# Swapping side chains in a minibinder against a helix-turn-helix regulator

The target is a helix-turn-helix transcriptional regulator from a Deltaproteobacteria bacterium, or possibly one domain of it: MRASRSSVPLSAGPPSQAAEVIRKWRRRVGLTQEGLAQALSVTFSTVSRWENGHVLPSKLAWRALQQLAIELGCPLEDGAPEDGA

The starting design is a minibinder of 93 residues: MSREERRLRRLERLFRRYAKRLERKLDELAKESGELSPELRKEAEEVKREYREFVKKGRKELKKMPPSERDRFLRRAINILRKVIRIRTRRRQ

Predicted starting complex, target first:
Amino acid sequence: MRASRSSVPLSAGPPSQAAEVIRKWRRRVGLTQEGLAQALSVTFSTVSRWENGHVLPSKLAWRALQQLAIELGCPLEDGAPEDGA
Amino acid sequence: MSREERRLRRLERLFRRYAKRLERKLDELAKESGELSPELRKEAEEVKREYREFVKKGRKELKKMPPSERDRFLRRAINILRKVIRIRTRRRQ
Repeated sequence: MRASRSSVPLSAGPPSQAAEVIRKWRRRVGLTQEGLAQALSVTFSTVSRWENGHVLPSKLAWRALQQLAIELGCPLEDGAPEDGA
Repeated sequence: MSREERRLRRLERLFRRYAKRLERKLDELAKESGELSPELRKEAEEVKREYREFVKKGRKELKKMPPSERDRFLRRAINILRKVIRIRTRRRQ
């Protein structure tokens, strides 16, 4: 039996904390907001609005981001705290 | 370790990660080359050349690359990855 389940289901839309998830991931992969916008074929303004919390990405945009993360081999994180436990 | 050293190590790690992933995807494409049309084979050779230029530039210039150039540089890896995916998709059609 293969333990191939991903930790996050792909069918889910963006989480309510998408702004923080996108910003942390973008910085981790080394892209500017302009670079992410170009990679997703959206405007710089759109990425800026996602990251400052003015609008959630659409389900389509969120899936495109998940796909980009898979392509780069750097999965999105759900925004879990980094606190030591 | 200084902040600048941490930033450089992170950039080098990103570069190595992208280069390794590109190499793996190009190796997979090469194994499928007999299934490619002549036109798609030419596109694959162009993508291979872009990959080699990406690696060469990263190995020679990464440590002195200004932040504004880093974004464009890393985007080249993404563009190459997408071209490989496009070639493989068109093969299936």

The site has two parts. One runs from target Arg27 to Ala39, where a short loop of Gly30, Leu31 and Thr32 joins two helices. The other runs from target Leu68 to Cys74, where a helix carrying Glu71 and Leu72 gives way to a loop. The binder meets them with Leu14, Tyr18 and Arg21 on its first helix, and with Asp71, Leu74, Arg75, Ile78, Leu81, Arg82 and Ile85 on its third.

Every structure here is modeled, and every verdict on binding is a prediction from the modeled interface, not a measurement. Each round makes one swap in the working design, meaning the best design so far.

## Round 1: R82I

Replacing Arg82 on the binder's third helix with isoleucine is predicted to be harmful. The arginine forms a salt bridge with target Glu71 and a hydrogen bond to the backbone of target Ala39, linking both parts of the site. Isoleucine can do neither, which probably accounts for the result, though the variant cannot be placed reliably on the target. Arg82 stays.

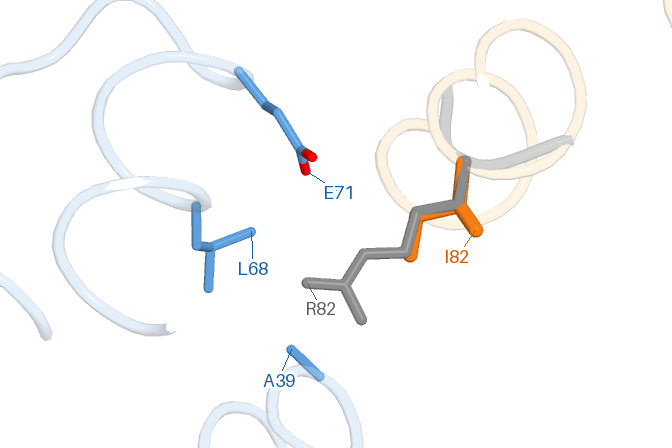
R82I laid onto the earlier design's pose, with the old side chain in gray, the new one in orange, and target Ala39, Leu68 and Glu71 in blue. Each close-up shows one of several predicted models, with close polar atoms joined by dashes; the text follows the consensus of the predictions, so the two can differ.

## Round 2: R21E

With glutamate in place of Arg21 on the binder's first helix, predicted affinity is lower. The arginine hydrogen bonds to the backbone of target Ile70 and Glu71 and rests against Leu72 and Gly73. The variant's position is uncertain, but a negative charge would plausibly be repelled by the carbonyl oxygens at this helix end and by target Glu71. The swap is dropped.

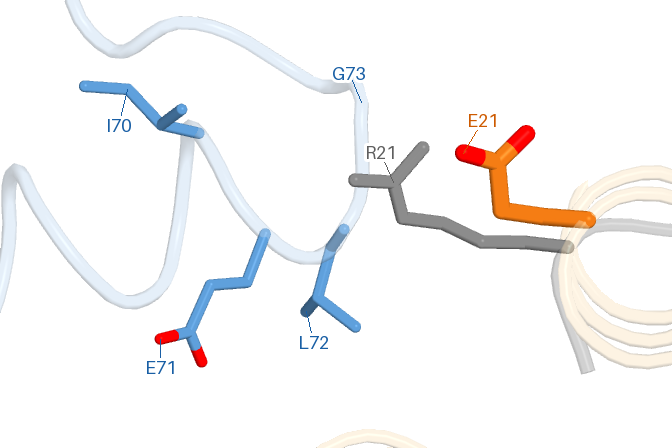
R21E beside target Ile70, Glu71, Leu72 and Gly73.

## Round 3: R75I

Changing Arg75 on the binder's third helix to isoleucine is predicted to improve binding. Both side chains lie against target Gly35 and Gln38, while elsewhere binder Arg21 loses its contact with target Gly73, so the contacts alone do not explain the result. The arginine has no hydrogen bond or salt bridge to the target, and a compact nonpolar residue may cover the same surface without the cost of partly burying a charge. Ile75 enters the working design.

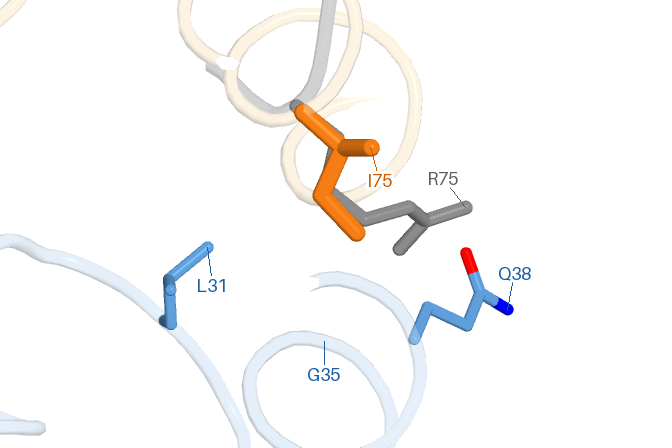
R75I with target Leu31, Gly35 and Gln38.

## Round 4: R21L

Leucine in place of binder Arg21 is predicted to be harmless, leaving the design about level. The hydrogen bonds to the backbone of target Ile70 and Glu71 disappear, but leucine still leans on target Leu72, and binder Ile75 picks up a contact with target Leu31. Nonpolar packing may make up for the missing bonds. With no clear advantage to the swap, the working design keeps Arg21.

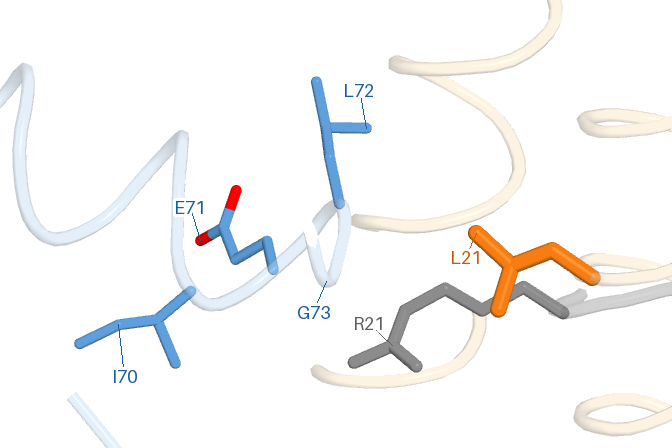
R21L facing target Ile70, Glu71, Leu72 and Gly73.

## Round 5: R17S

Shortening Arg17 on the binder's first helix to serine brings a predicted loss. The arginine only grazes target Leu72, Gly73 and Cys74, and serine makes no lasting contact at all. This suggests that even light coverage at the edge of the site counts, and that serine is too short to supply it. Serine is not carried forward.

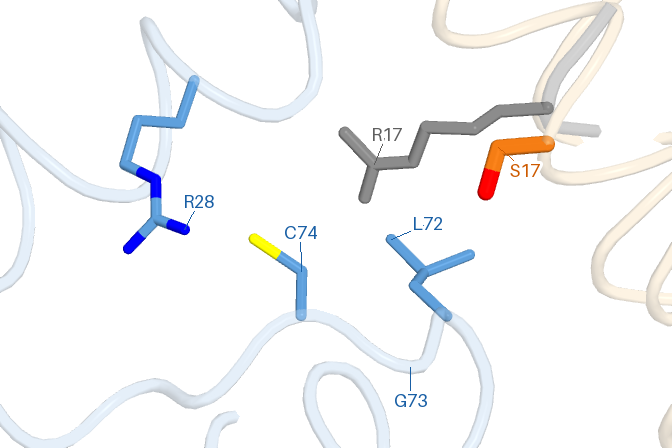
R17S near target Arg28, Leu72, Gly73 and Cys74.

## Round 6: Y18F

Turning Tyr18 on the binder's first helix into phenylalanine is predicted to destabilize the complex severely. Tyrosine hydrogen bonds to the backbone of target Val29 and sets its ring against target Leu72. Phenylalanine lacks only the hydroxyl, yet it merely brushes those residues. The hydrogen bond therefore seems to matter both in itself and as a way of seating the ring. Tyr18 is retained.

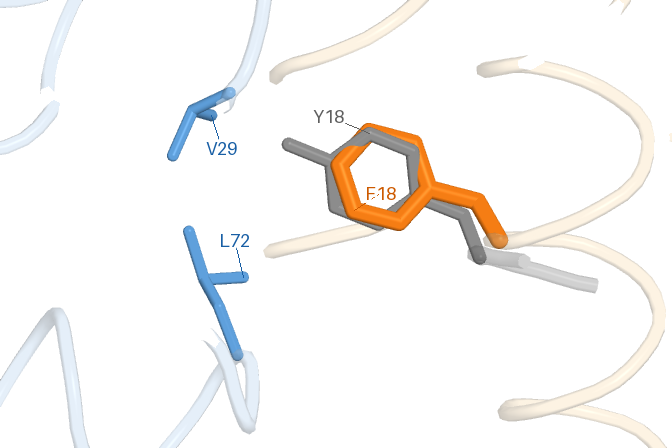
Y18F with target Val29 and Leu72.

## Round 7: D71E

Lengthening Asp71 on the binder's third helix to glutamate is predicted to impair binding. Aspartate hydrogen bonds to both the backbone and the side chain of target Thr32, and sits against Thr32 and Gly35. Glutamate keeps the side-chain bond and the packing at Thr32 but loses the backbone bond and the Gly35 contact. Since the charge is unchanged, the extra methylene probably moves the carboxylate out of position. Asp71 remains.

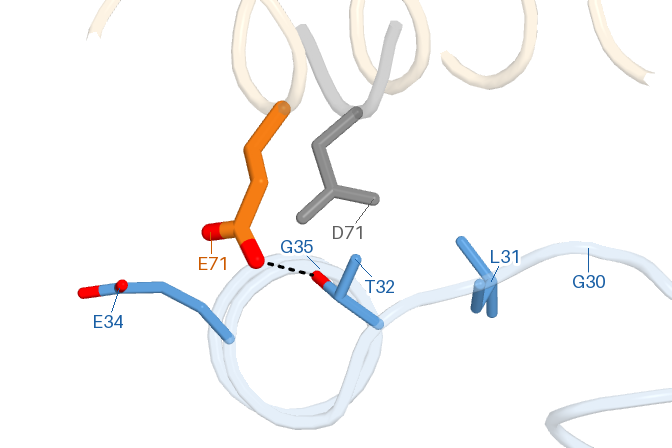
D71E alongside target Gly30, Leu31, Thr32, Glu34 and Gly35.

## Round 8: I78Y

Tyrosine in place of Ile78 on the binder's third helix gives a large predicted loss. Isoleucine nestles against target Leu31 and Leu72, where the two parts of the site form a shared hydrophobic surface. No dependable arrangement emerges for the variant. A likely reason is that a long ring with a polar tip cannot fit this space without pushing the chains apart. The working design keeps Ile78.

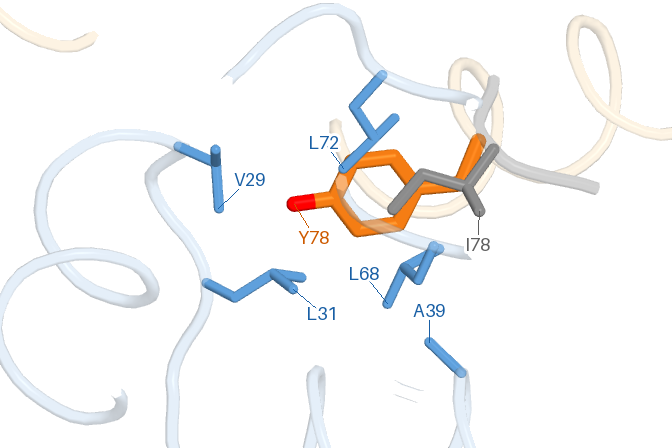
I78Y among target Val29, Leu31, Ala39, Leu68 and Leu72.

## Round 9: Y18N

When binder Tyr18 becomes asparagine, predicted affinity is much lower. How this variant docks is unresolved. Asparagine can donate a hydrogen bond, but it is probably too short to reach the backbone of target Val29, and it has no ring to lay on target Leu72. Together with Y18F, this suggests that the position needs the ring and the hydroxyl at once. The swap is set aside.

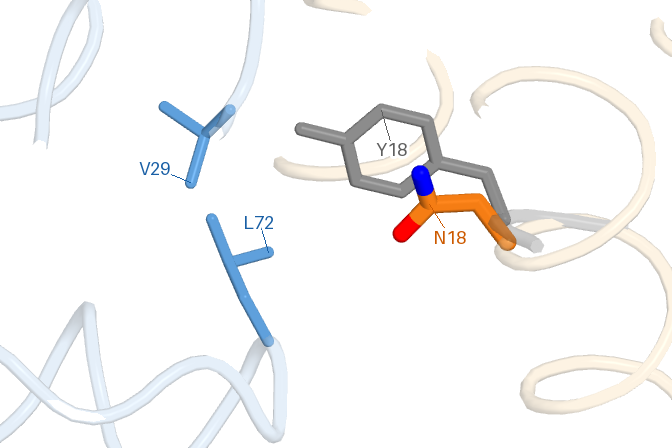
Y18N overlaid on the earlier design's pose, with target Val29 and Leu72.

## Round 10: D71R

Reversing the charge of binder Asp71 with arginine is predicted to be very harmful. Aspartate suits target Thr32 because a small carboxylate can accept hydrogen bonds from both a backbone amide and a hydroxyl. Arginine is a bulky donor and presumably cannot take over that role, although the modeled complex is too uncertain to show its contacts. Aspartate is kept.

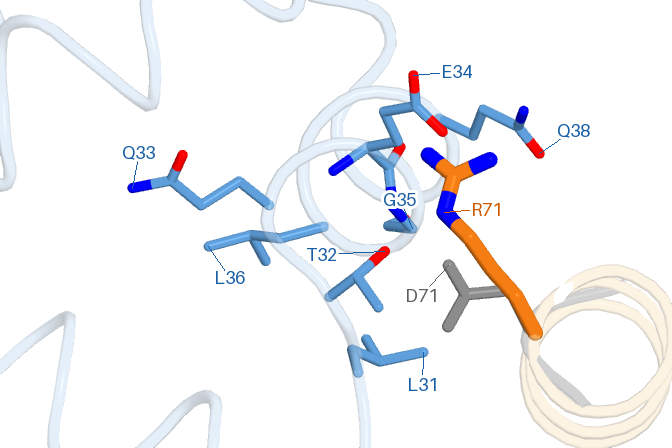
D71R laid onto the earlier design's pose, with target residues including Thr32, Glu34, Gly35 and Gln38.

## Round 11: R21D

Swapping binder Arg21 for aspartate is predicted to destabilize the complex. The backbone bonds to target Ile70 and Glu71 and the packing against Leu72 all go, and aspartate finds no consistent partner. Both acidic residues fall behind at this position while leucine holds level, so the bonds appear dispensable provided the replacement covers target Leu72 and brings no negative charge. Arg21 stays in place.

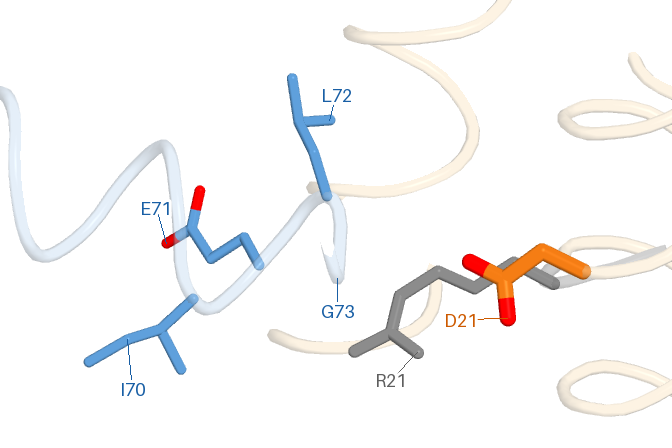
R21D next to target Ile70, Glu71, Leu72 and Gly73.

## Round 12: I75Q

Exchanging binder Ile75 for glutamine lowers predicted affinity. Isoleucine sits firmly on target Gly35 and Gln38, whereas glutamine only skims Leu31, Gly35, Gln38 and Ala39. One helical turn away, binder Asp71 also loses its bond to the backbone of target Thr32. Isoleucine outranks both glutamine and arginine, which suggests that this patch prefers a compact nonpolar side chain to a flexible polar one. Ile75 is retained.

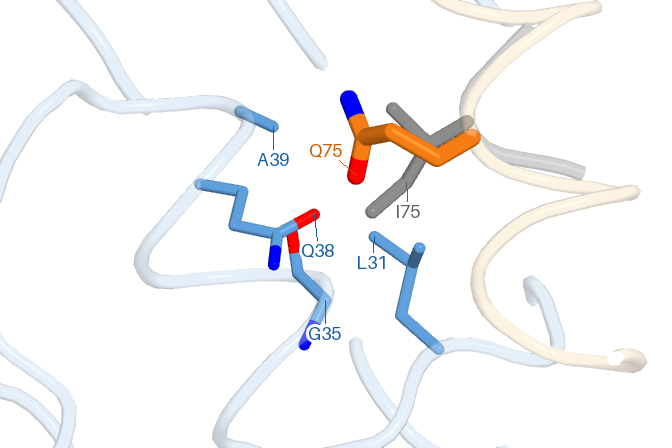
I75Q with target Leu31, Gly35, Gln38 and Ala39.

## Round 13: R70F

Putting phenylalanine in place of Arg70 on the binder's third helix yields a large predicted gain. The arginine has no persistent contact with the target. The new ring lightly touches target Gly30, and binder Arg21 regains its contact with target Gly73.

These small changes do not explain so large an effect. The ring may shelter the edge of the interface, or removing a charge may ease repulsion within an arginine-rich helix, but both ideas are conjecture. Phe70 joins Ile75 in the working design.

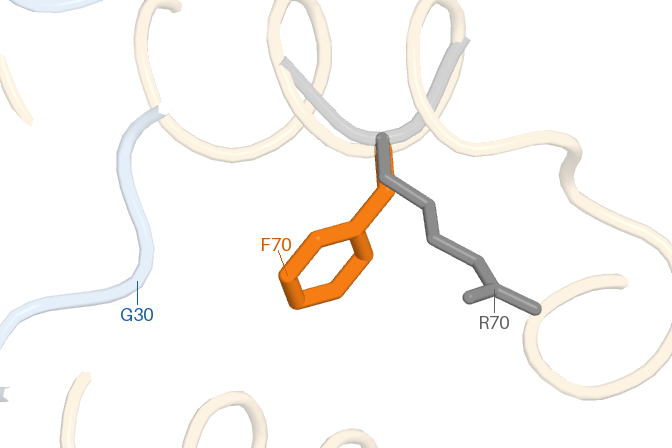
R70F near target Gly30.

## Round 14: R82I

The swap of binder Arg82 to isoleucine, now made alongside Phe70 and Ile75, is predicted to impair binding greatly. Here the arginine lies against target Glu71, forms a salt bridge with it and hydrogen bonds to the backbone of target Ala39. As in round 1, the variant has no trustworthy placement. The swaps adopted since then apparently cannot stand in for these polar links, and Arg82 stays.

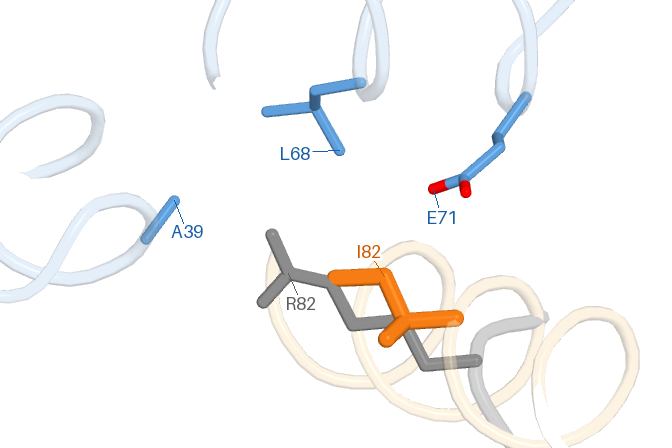
R82I with target Ala39, Leu68 and Glu71.

## Round 15: D71R

With Phe70 present, replacing binder Asp71 with arginine again makes predicted affinity far lower. In this working design the aspartate bonds to the backbone of target Gly35 as well as to the backbone and side chain of Thr32. The variant's binding geometry remains unclear, but arginine is unlikely to reproduce such a close-fitting network. The working design is unchanged.

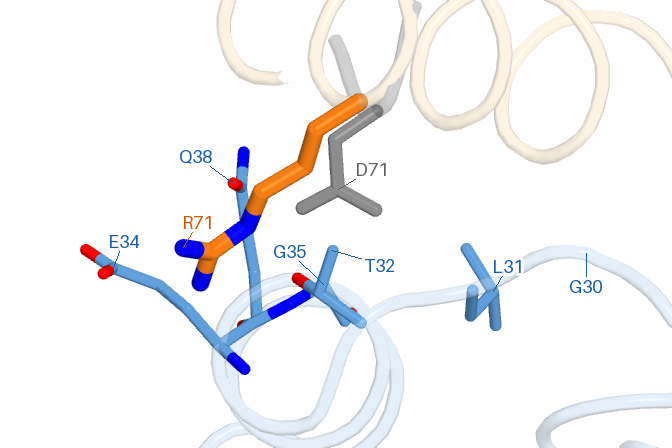
D71R superimposed on the earlier design's pose, with target Gly30, Leu31, Thr32, Glu34, Gly35 and Gln38.

## Round 16: L74H

Histidine in place of Leu74 on the binder's third helix is predicted to be strongly destabilizing. Both residues press against target Gly30 and Leu31, and the differences appear elsewhere. Binder Tyr18 loses its bond to the backbone of target Val29, and binder Asp71 loses its bonds to the backbone of target Thr32 and Gly35.

The flat, polar ring may shift how the binder sits on the loop. A swap can thus keep its own contacts while disturbing those around it. Leu74 is kept.

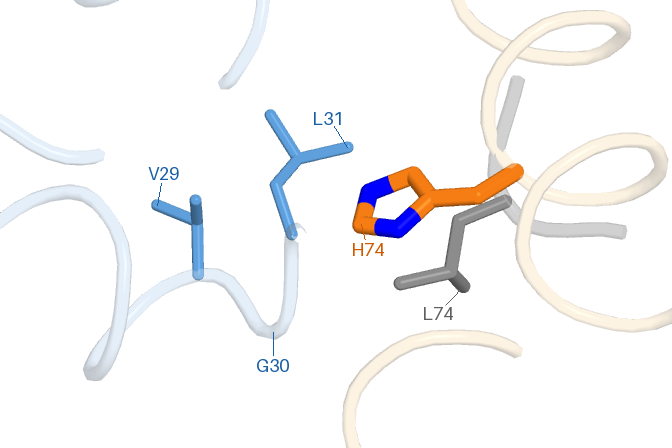
L74H beside target Val29, Gly30 and Leu31.

## Round 17: R17L

Changing binder Arg17 to leucine is predicted to be helpful. In the working design the arginine rests on target Cys74, and leucine does the same. Meanwhile, binder Arg21 gives up a backbone bond to target Leu72 and its contact with Gly73, and binder Ile78 loses its contact with target Leu72.

The contacts offer no clear explanation. One reading that also fits R17S is that the position needs enough bulk to reach target Cys74, and that an uncharged, hydrophobic side chain suits cysteine better. Leu17 is carried forward.

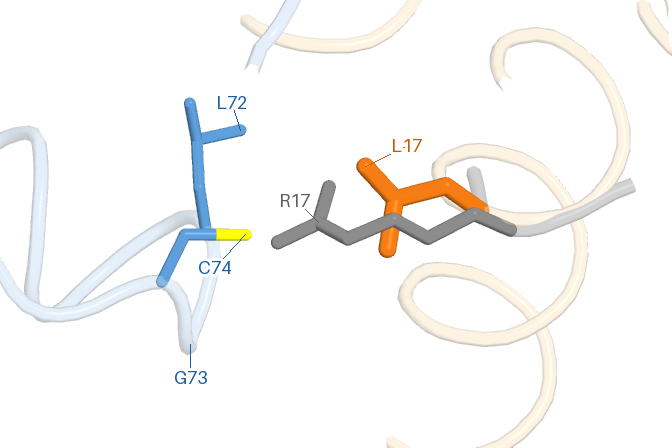
R17L with target Leu72, Gly73 and Cys74.

## Round 18: D71F

Substituting phenylalanine for binder Asp71 causes a steep predicted loss. The ring cannot make aspartate's hydrogen bonds to target Thr32 and Gly35, and the variant settles into no convincing position. With glutamate, arginine and phenylalanine all falling short, this spot appears to need a short hydrogen bond acceptor. Asp71 stays.

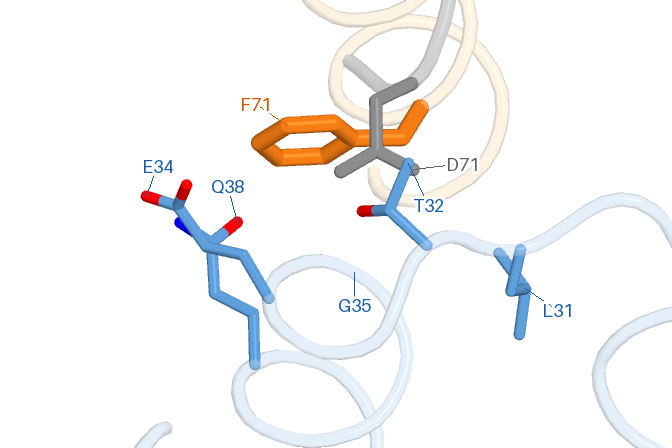
D71F near target Leu31, Thr32, Glu34, Gly35 and Gln38.

## The resulting design

The best design of the series carries R17L, R70F and R75I. Its interface is modeled with confidence, and its predicted affinity is much higher than that of the starting design.

Its sequence is: MSREERRLRRLERLFRLYAKRLERKLDELAKESGELSPELRKEAEEVKREYREFVKKGRKELKKMPPSEFDRFLIRAINILRKVIRIRTRRRQ

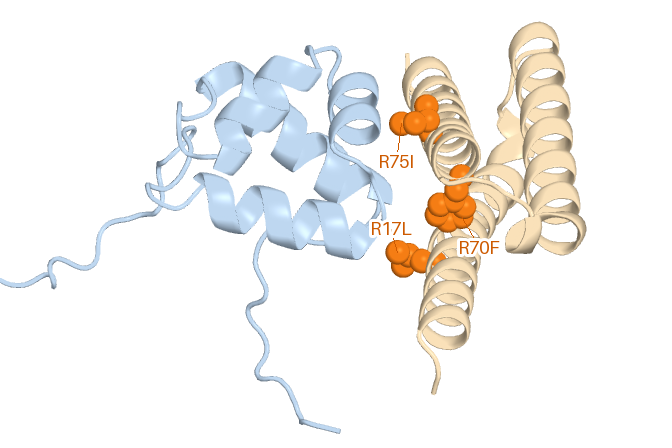
The whole final complex, with the target in pale blue, the binder in pale orange, and the side chains from R17L, R70F and R75I as orange spheres.

## What this target wants from a binder

The predictions favor precise polar anchors, aimed largely at the target's backbone. These are a tyrosine at binder position 18 for target Val29, an aspartate at 71 for target Thr32 and Gly35, and an arginine at 82 for target Ala39 and the charge of Glu71. Even the conservative swaps Y18F and D71E are predicted to weaken binding.

Between the anchors, the predictions favor aliphatic side chains: binder Leu74 on target Gly30, Ile75 on target Gly35 and Ala39, and Ile78 on target Leu31 and Leu68. At the rim they prefer leucine at binder position 17 and phenylalanine at 70, for less certain reasons, while position 21 accepts arginine or leucine. Binder Arg10, Leu14 and Ile85 also touch the target in the final model, but no round tests them.

The binder changes to avoid, by these predictions, are replacing an anchor, adding a negative charge at 21, shrinking 17 to serine, placing polar side chains at 74 or 75, and putting a bulky tyrosine at 78.